# Reading a nanobody's interface with a lumazine-binding protein

The target is a lumazine-binding protein from Aspergillaceae, possibly a single domain of it. All structures and binding effects described here are computed, not measured.

Target sequence: MRNPTCPQDIKPTRTADFHEILAVAKLYTDAVRTSNPECIHKSFHKDATMCGHIGPDFANGPVTDLLEIMKEKGPEPSLISHLHILSTTPTTAIVEVDAEVDTVGFRDHLCMAKVDGRWQVMTKLYHLYEKKRA

Starting nanobody (VHH): EVQLVESGGGLVQAGGSLRLSCAASGFTFRLHRFGWYRQAPGKQRVVVASIYIKGTTEYPDSVKGRFTISRDNAKNTVYLQMNSLKPEDTAVYYCAKTLYGWVYTEHWGQGTQVTVSS

In silico complex, binder last:
């Protein structure tokens, strides 16, 4: 008998899934640090979107806008980040990214799904804080 | 290569109007904020108009109601309409851009001279 005392007492999320979810979220922050587009291709679904506020602006667009930003800006090695899993189901996750660079800070909610056995970001909902200006 | 090229400056009498243009190339125009700045001789460069990605604008009190910034994403061009010009508006006017997202980058044009005679 594999589990004779409580057959309905099933661990809802594998520990490996927590590690995989955080590894994918870390690829996003690695992309910002290194400006490596492969880090985005490995972490975001090809049809992923992002939206949020940039000070008084609101922006909504495809993840390819992120690639354009990275290409124009280049590496951001000063990035400090903290990752926090807020919620999981067998096929979904919400990861909070708290981060800052020398000039601004931001907070993202990465809405993730497990698609064909891979955890991927489907939507990034964010707030960019304009903490300093010249 | 990122380029911002200002035009439309010149000599104008006080009370007159000018429209400045800033032609942009070499980057994704719709993803950027833009601003017009001016620098009078011996003074610091100061902002006179800002336009956000979604078109919201800001102006300092010194030009509010007289200057209007606009953008045309189809033509990759930023404009500054300057009305009721005063001799104090005499300066070199610069267009500048800022990258959308978590980072600021600034790129400046070469400037266009505006001279307002009394």
């Amino acid at each position: 008998m594999r589990n004779p005392t409580c057959p309905q007492d099933i661990k809802p999320t594998r520990t490996a899934d927590f590690h995989e979810i955080l590894a994918v979220a870390k690829l996003y922050t690695d992309a910002v640090r290194t400006s490596n587009p492969e880090c985005i291709h490995k972490s975001f679904h090809k049809d992923a979107t992002m939206c949020g506020h940039i000070g008084p602006d609101f922006a909504n667009g495809p993840v390819t806008d992120l690639l354009e930003i990275m290409k124009e800006k280049g590496p951001e090695p000063s990035l400090i980040s903290h990752l926090h899993i807020l919620s999981t189901t067998p096929t979904t996750a919400i990861v909070e990214v708290d981060a800052e660079v020398d000039t601004v800070g931001f907070r993202d909610h990465l809405c993730m799904a497990k698609v064909d056995g891979r955890w991927q970001v489907m939507t990034k909902l964010y707030h960019l804080y304009e903490k300093k200006r010249a | 290569e990122v380029q911002l090229v200002e035009s439309g400056g010149g000599l104008v009498q006080a009370g007159g109007s000018l429209r400045l243009s800033c032609a942009a190339s070499g980057f994704t125009f719709r993803l950027h904020r833009f601003g017009w700045y001016r620098q009078a001789p011996g003074k610091q460069r100061v902002v006179v108009a800002s336009i956000y990605i979604k078109g919201t604008t800001e102006y300092p009190d010194s030009v509010k109601g007289r200057f209007t910034i606009s953008r045309d994403n189809a033509k990759n061009t930023v404009y500054l309409q300057m009305n009721s010009l005063k001799p104090e508006d005499t300066a070199v006017y610069y267009c500048a851009k800022t990258l959308y997202g978590w980072v600021y980058t600034e790129h400046w044009g070469q400037g266009t001279q505006v001279t307002v005679s009394s």

Numbering is sequential along each chain, with no antibody scheme. Residues belong to the nanobody unless labelled as the target's.

The starting design engages through all three CDR loops. CDR1 meets the acidic helical residues D65, E68 and E72 of the target, while CDR2 lies along target P56, D57 and F58. In CDR3, W102 rests among target V32, L66, I69, M70 and F106, and Y104 reaches target E130. Each mutant is built on the best design so far, the incumbent, and compared with it.

## The acidic helical face

K97R replaces a CDR3 lysine that forms a salt bridge with target E72. The edit is computed to be neutral, so lysine stays. Arginine makes the same bridge, suggesting that either positive side chain serves.

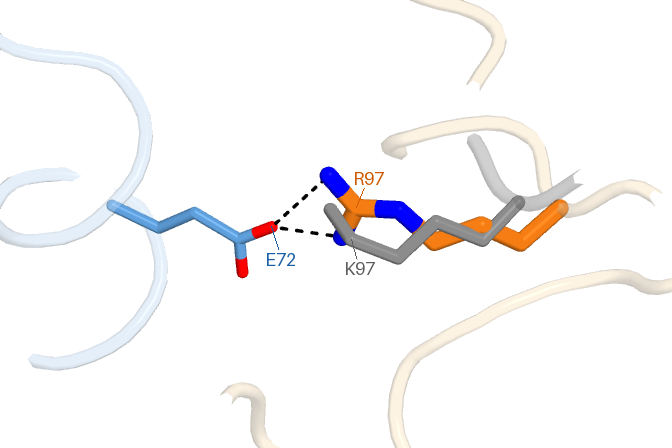
K97R beside target E72, with the old side chain gray, the new one orange and target residues blue. In every panel, a dashed line is a polar contact in that particular model; the text follows the consensus of the predictions, so the two can differ.

L31K/Y104N changes a CDR1 leucine lying against target D65 and the tyrosine that hydrogen-bonds to target E130. This mutant is computed to be unfavorable. It cannot be placed reliably on the target, so contacts offer no explanation.

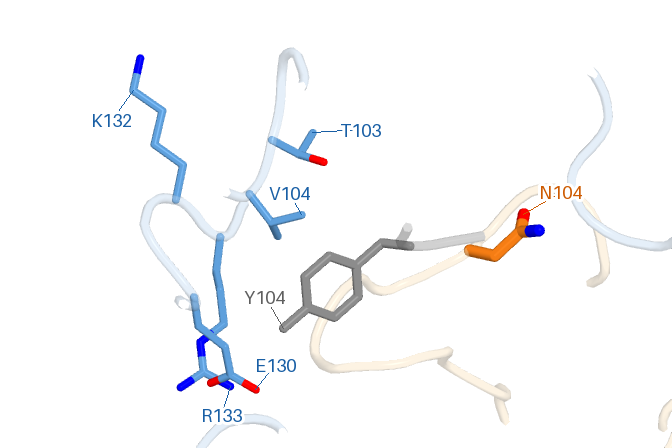
Y104N, overlaid on the incumbent's pose, with target T103, V104, E130, K132 and R133.

In CDR1, T28K/R30N alters a threonine hydrogen-bonded to target E68 and an arginine paired with target D65. The computed effect is unfavorable. K28 takes over the salt bridge and leans on target E68, but N30 finds no stable partner, and K54 loses its backbone bond to target D57. Relocating the positive charge apparently fails to replace the original arrangement.

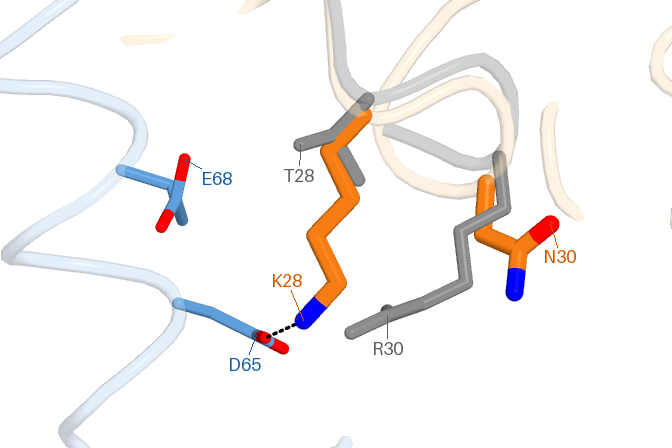
T28K/R30N with target D65 and E68.

## Loop contacts around target D57 and K73

K54G/V103G removes two side chains. K54 in CDR2 touches target F58 and bonds through its backbone to target D57, while V103 in CDR3 rests on target K73. The pair is computed to be favorable and becomes the incumbent. G54 keeps the backbone bond, G103 only grazes target K73 and V104, and T105 gains a hydrogen bond to target E72. Glycine's small size and backbone freedom may help the loops settle, though neither edit can be credited alone.

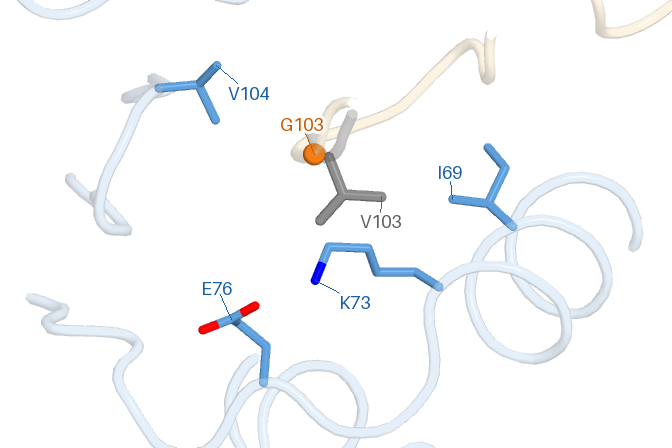
V103G among target I69, K73, E76 and V104.

T28D/G103A replaces the threonine bonded to target E68 and adds a methyl group to the glycine near target K73. Together they are computed to be unfavorable. D28 puts negative charge beside target E68, and A103 contacts target K73 while W102 loses its contact there. Repulsion, crowding or both could be responsible.

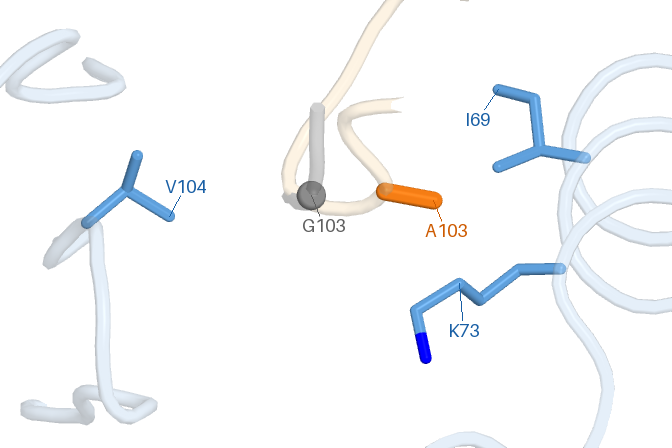
G103A with target I69, K73 and V104.

G101D places an acid where a CDR3 glycine lightly brushes target I69 and L128. Predicted binding is essentially unchanged, and the incumbent stands. D101 lies against target I69, so there seems to be room, but a nonpolar neighbor offers a carboxylate little.

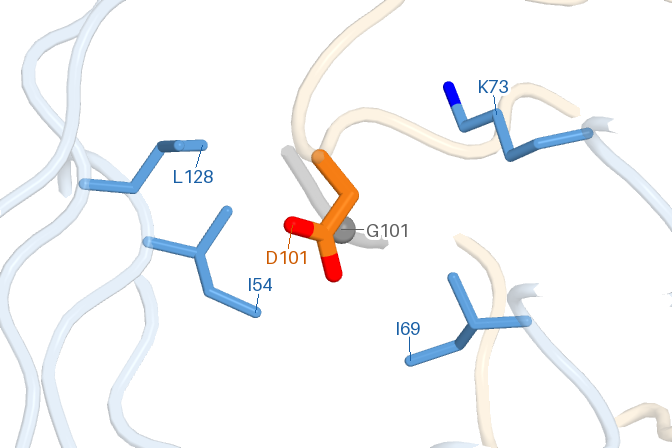
G101D amid target I54, I69, K73 and L128.

T28W/L99N exchanges the threonine bonded to target E68 and a CDR3 leucine nestled against target I69, E72 and K73. The result is computed to be unfavorable. W28 touches target T64, D65, E68 and E72, but N99 has no lasting contact. The nanobody shifts, breaking interactions that include the K97 salt bridge. New contacts at one position probably cannot repay disruption across the interface.

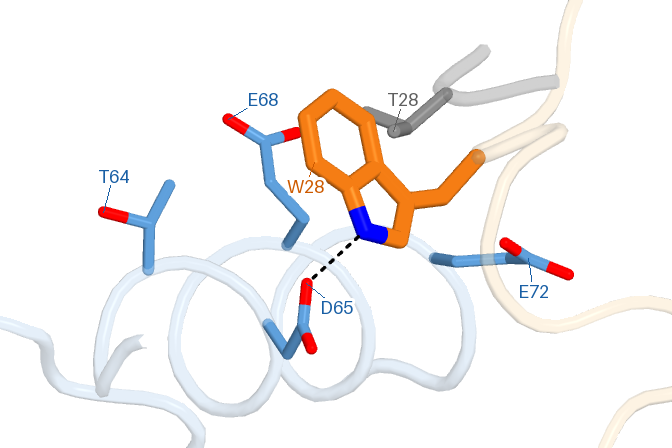
T28W with target T64, D65, E68 and E72.

## The strand surface around target I54

I53T alters a CDR2 isoleucine that touches target D57 and bonds to it through the backbone. The swap is computed to be neutral and is not kept. Threonine preserves both interactions and adds a hydrogen bond to the same aspartate, which may merely offset the cost of shedding water.

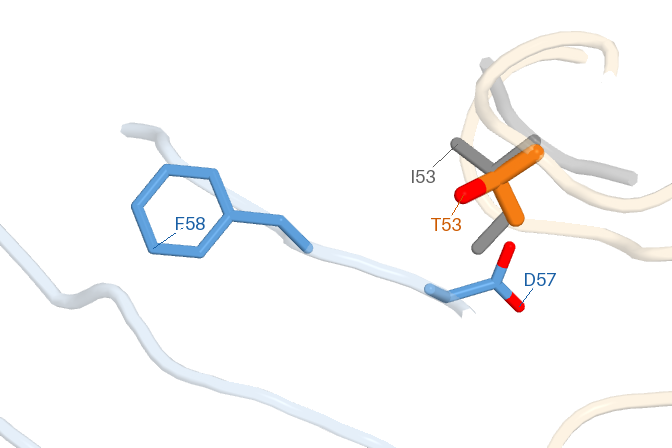
I53T beside target D57 and F58.

R33G/Y100R changes two neighbors of target I54. R33 in CDR1 bonds to that residue's backbone and pairs with target D57, while Y100 in CDR3 rests against the isoleucine. This combination is computed to be unfavorable. R100 reaches target I54 and L128, but G33 makes no consistent contact, the pose moves and K97 loses its salt bridge. Emptying position 33 or putting charge on a nonpolar patch could each be costly.

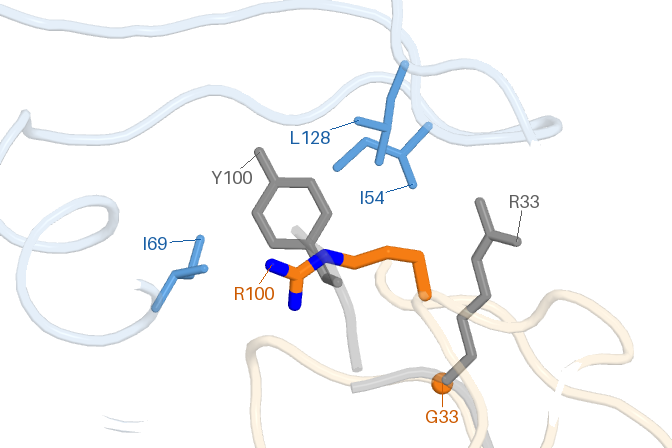
R33G/Y100R with target I54, I69 and L128, the old binder superimposed on the new pose.

Y100V changes only the tyrosine resting on target I54. It is computed to be favorable and is carried forward. Valine contacts target I54 and L128, while Y104 gains contact with target V104 and recovers its hydrogen bond to target E130. T105 loses its bond to target E72. A compact hydrophobic side chain likely fits this patch better than a large ring.

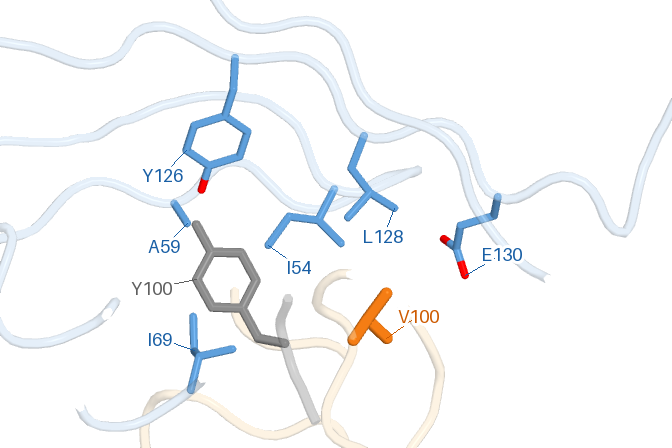
Y100V among target I54, A59, I69, Y126, L128 and E130.

L31N/G54R replaces the leucine against target D65 and the glycine whose backbone bonds to target D57. The computed outcome is unfavorable. N31 hydrogen-bonds to target D65, and R54 keeps the backbone bond while reaching target F58, but H32 lets go of target E72. This fits a preference for glycine at 54, although the edit at 31 may also matter.

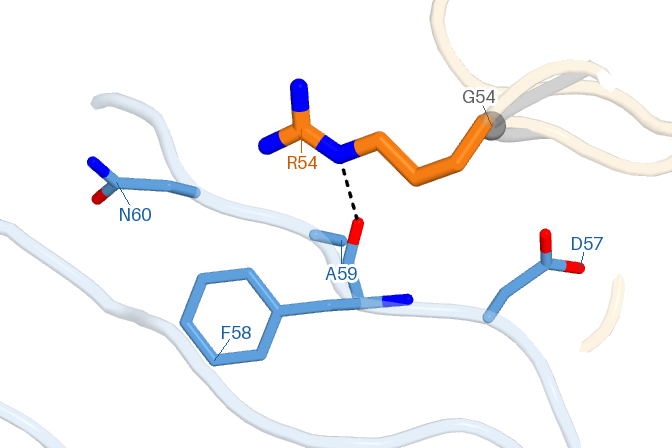
G54R alongside target D57, F58, A59 and N60.

## The loops bearing target V104 and E130

Y104D replaces the tyrosine that now lies on target T103 and V104 and hydrogen-bonds to target E130. The edit is computed to be unfavorable. Aspartate merely skims target K73, R33 loses a salt bridge to target E130, and V100 parts from target L128. A short acid probably cannot span the surface that the ring covers.

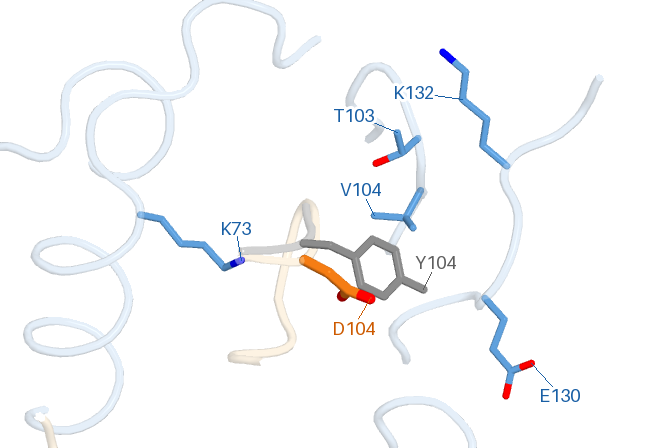
Y104D with target K73, T103, V104, E130 and K132.

K97R/Y104T changes that same tyrosine along with the lysine paired to target E72. This mutant is also computed to be unfavorable. R97 keeps the bridge, but T104 hardly reaches target K73, and H32 and V100 lose contact with target E72 and L128, respectively. Since K97R alone is neutral in the starting design, losing tyrosine is the likelier cause.

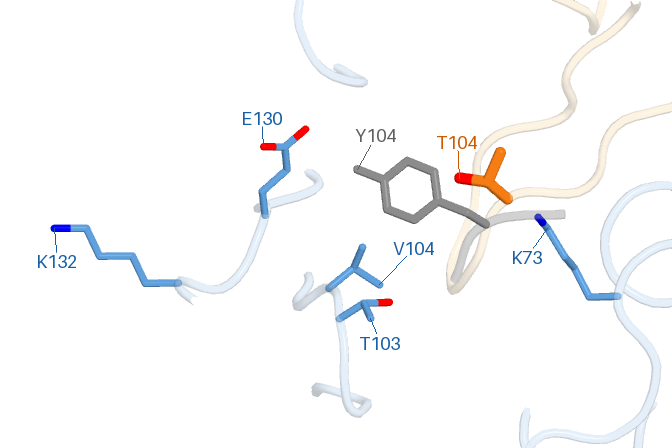
Y104T with target K73, T103, V104, E130 and K132.

## The turn at target G55 and P56

R33I/I53P replaces the arginine linked to the target's I54 backbone, D57 and E130, plus the isoleucine that touches and bonds to target D57. The pair is computed to be favorable, giving a new incumbent. Both new side chains settle on target I54. Nearby, Y52 gains contact with target G55, T56 meets target P56, and the nanobody's G55 backbone bonds to target D57. Hydrophobic packing and a closer CDR2 fit plausibly outweigh the lost interactions, including those Y104 made by touching target V104 and bonding to target E130. The two edits' shares cannot be separated.

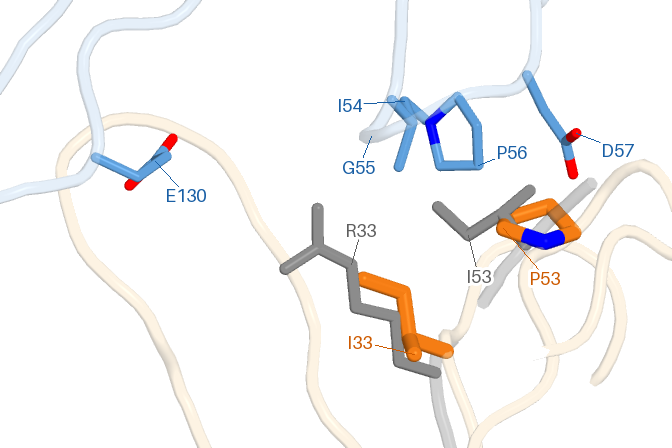
R33I/I53P with target I54, G55, P56, D57 and E130.

F27Y/T56H alters a CDR1 phenylalanine at the fringe of target E72 and a CDR2 threonine that touches target P56 and bonds to target D57 through both backbone and side chain. The change is computed to be unfavorable. Y27 scarcely meets target E68. H56 lies on target P56 and D57 and keeps the backbone bond, but the side-chain bond disappears, and I33 and Y52 lose some packing. The larger histidine may unsettle this turn, though F27Y could contribute.

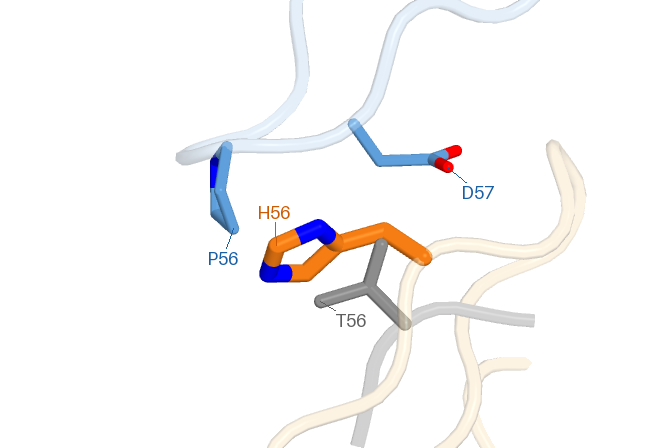
T56H beside target P56 and D57.

## The interface as a whole

The best design carries R33I/I53P/K54G/Y100V/V103G. It is computed to be far more favorable than the start, with a confidently modelled interface.

Final nanobody: EVQLVESGGGLVQAGGSLRLSCAASGFTFRLHIFGWYRQAPGKQRVVVASIYPGGTTEYPDSVKGRFTISRDNAKNTVYLQMNSLKPEDTAVYYCAKTLVGWGYTEHWGQGTQVTVSS

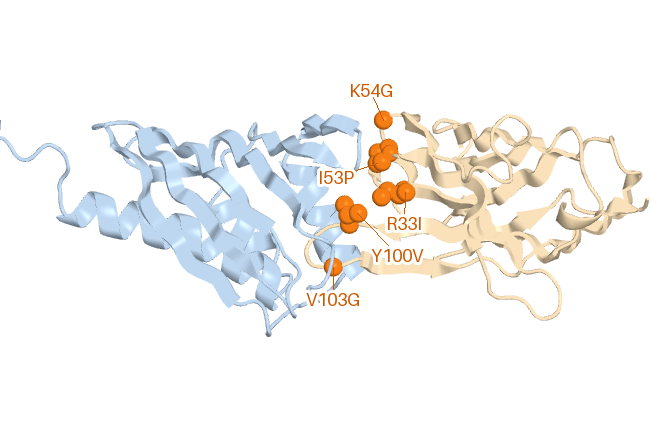
The final complex, with the target pale blue, the nanobody pale orange and side chains that differ from the start as orange spheres.

The predictions favor nonpolar side chains around target I54: valine at 100 and, as a pair, isoleucine at 33 with proline at 53. L99 and W102 cover the region around target I69, although W102's importance is inferred from contacts alone. Along the acidic helical face, the favored design keeps hydrogen-bonding T28 and H32, leucine at 31, and positive charges at 30 and 97. Target D57 is held by the backbone of residues 54 to 56 and the T56 hydroxyl. Tyrosine is preferred at 104, and paired edits point to glycine at 54 and 103.

The predictions argue against short polar residues at 104 and, less directly, against an acid facing target E68, polar replacements at 99 or 100, and added bulk at 54 or 56. They favor side chains that let all three loops sit well together over those that simply add local contacts.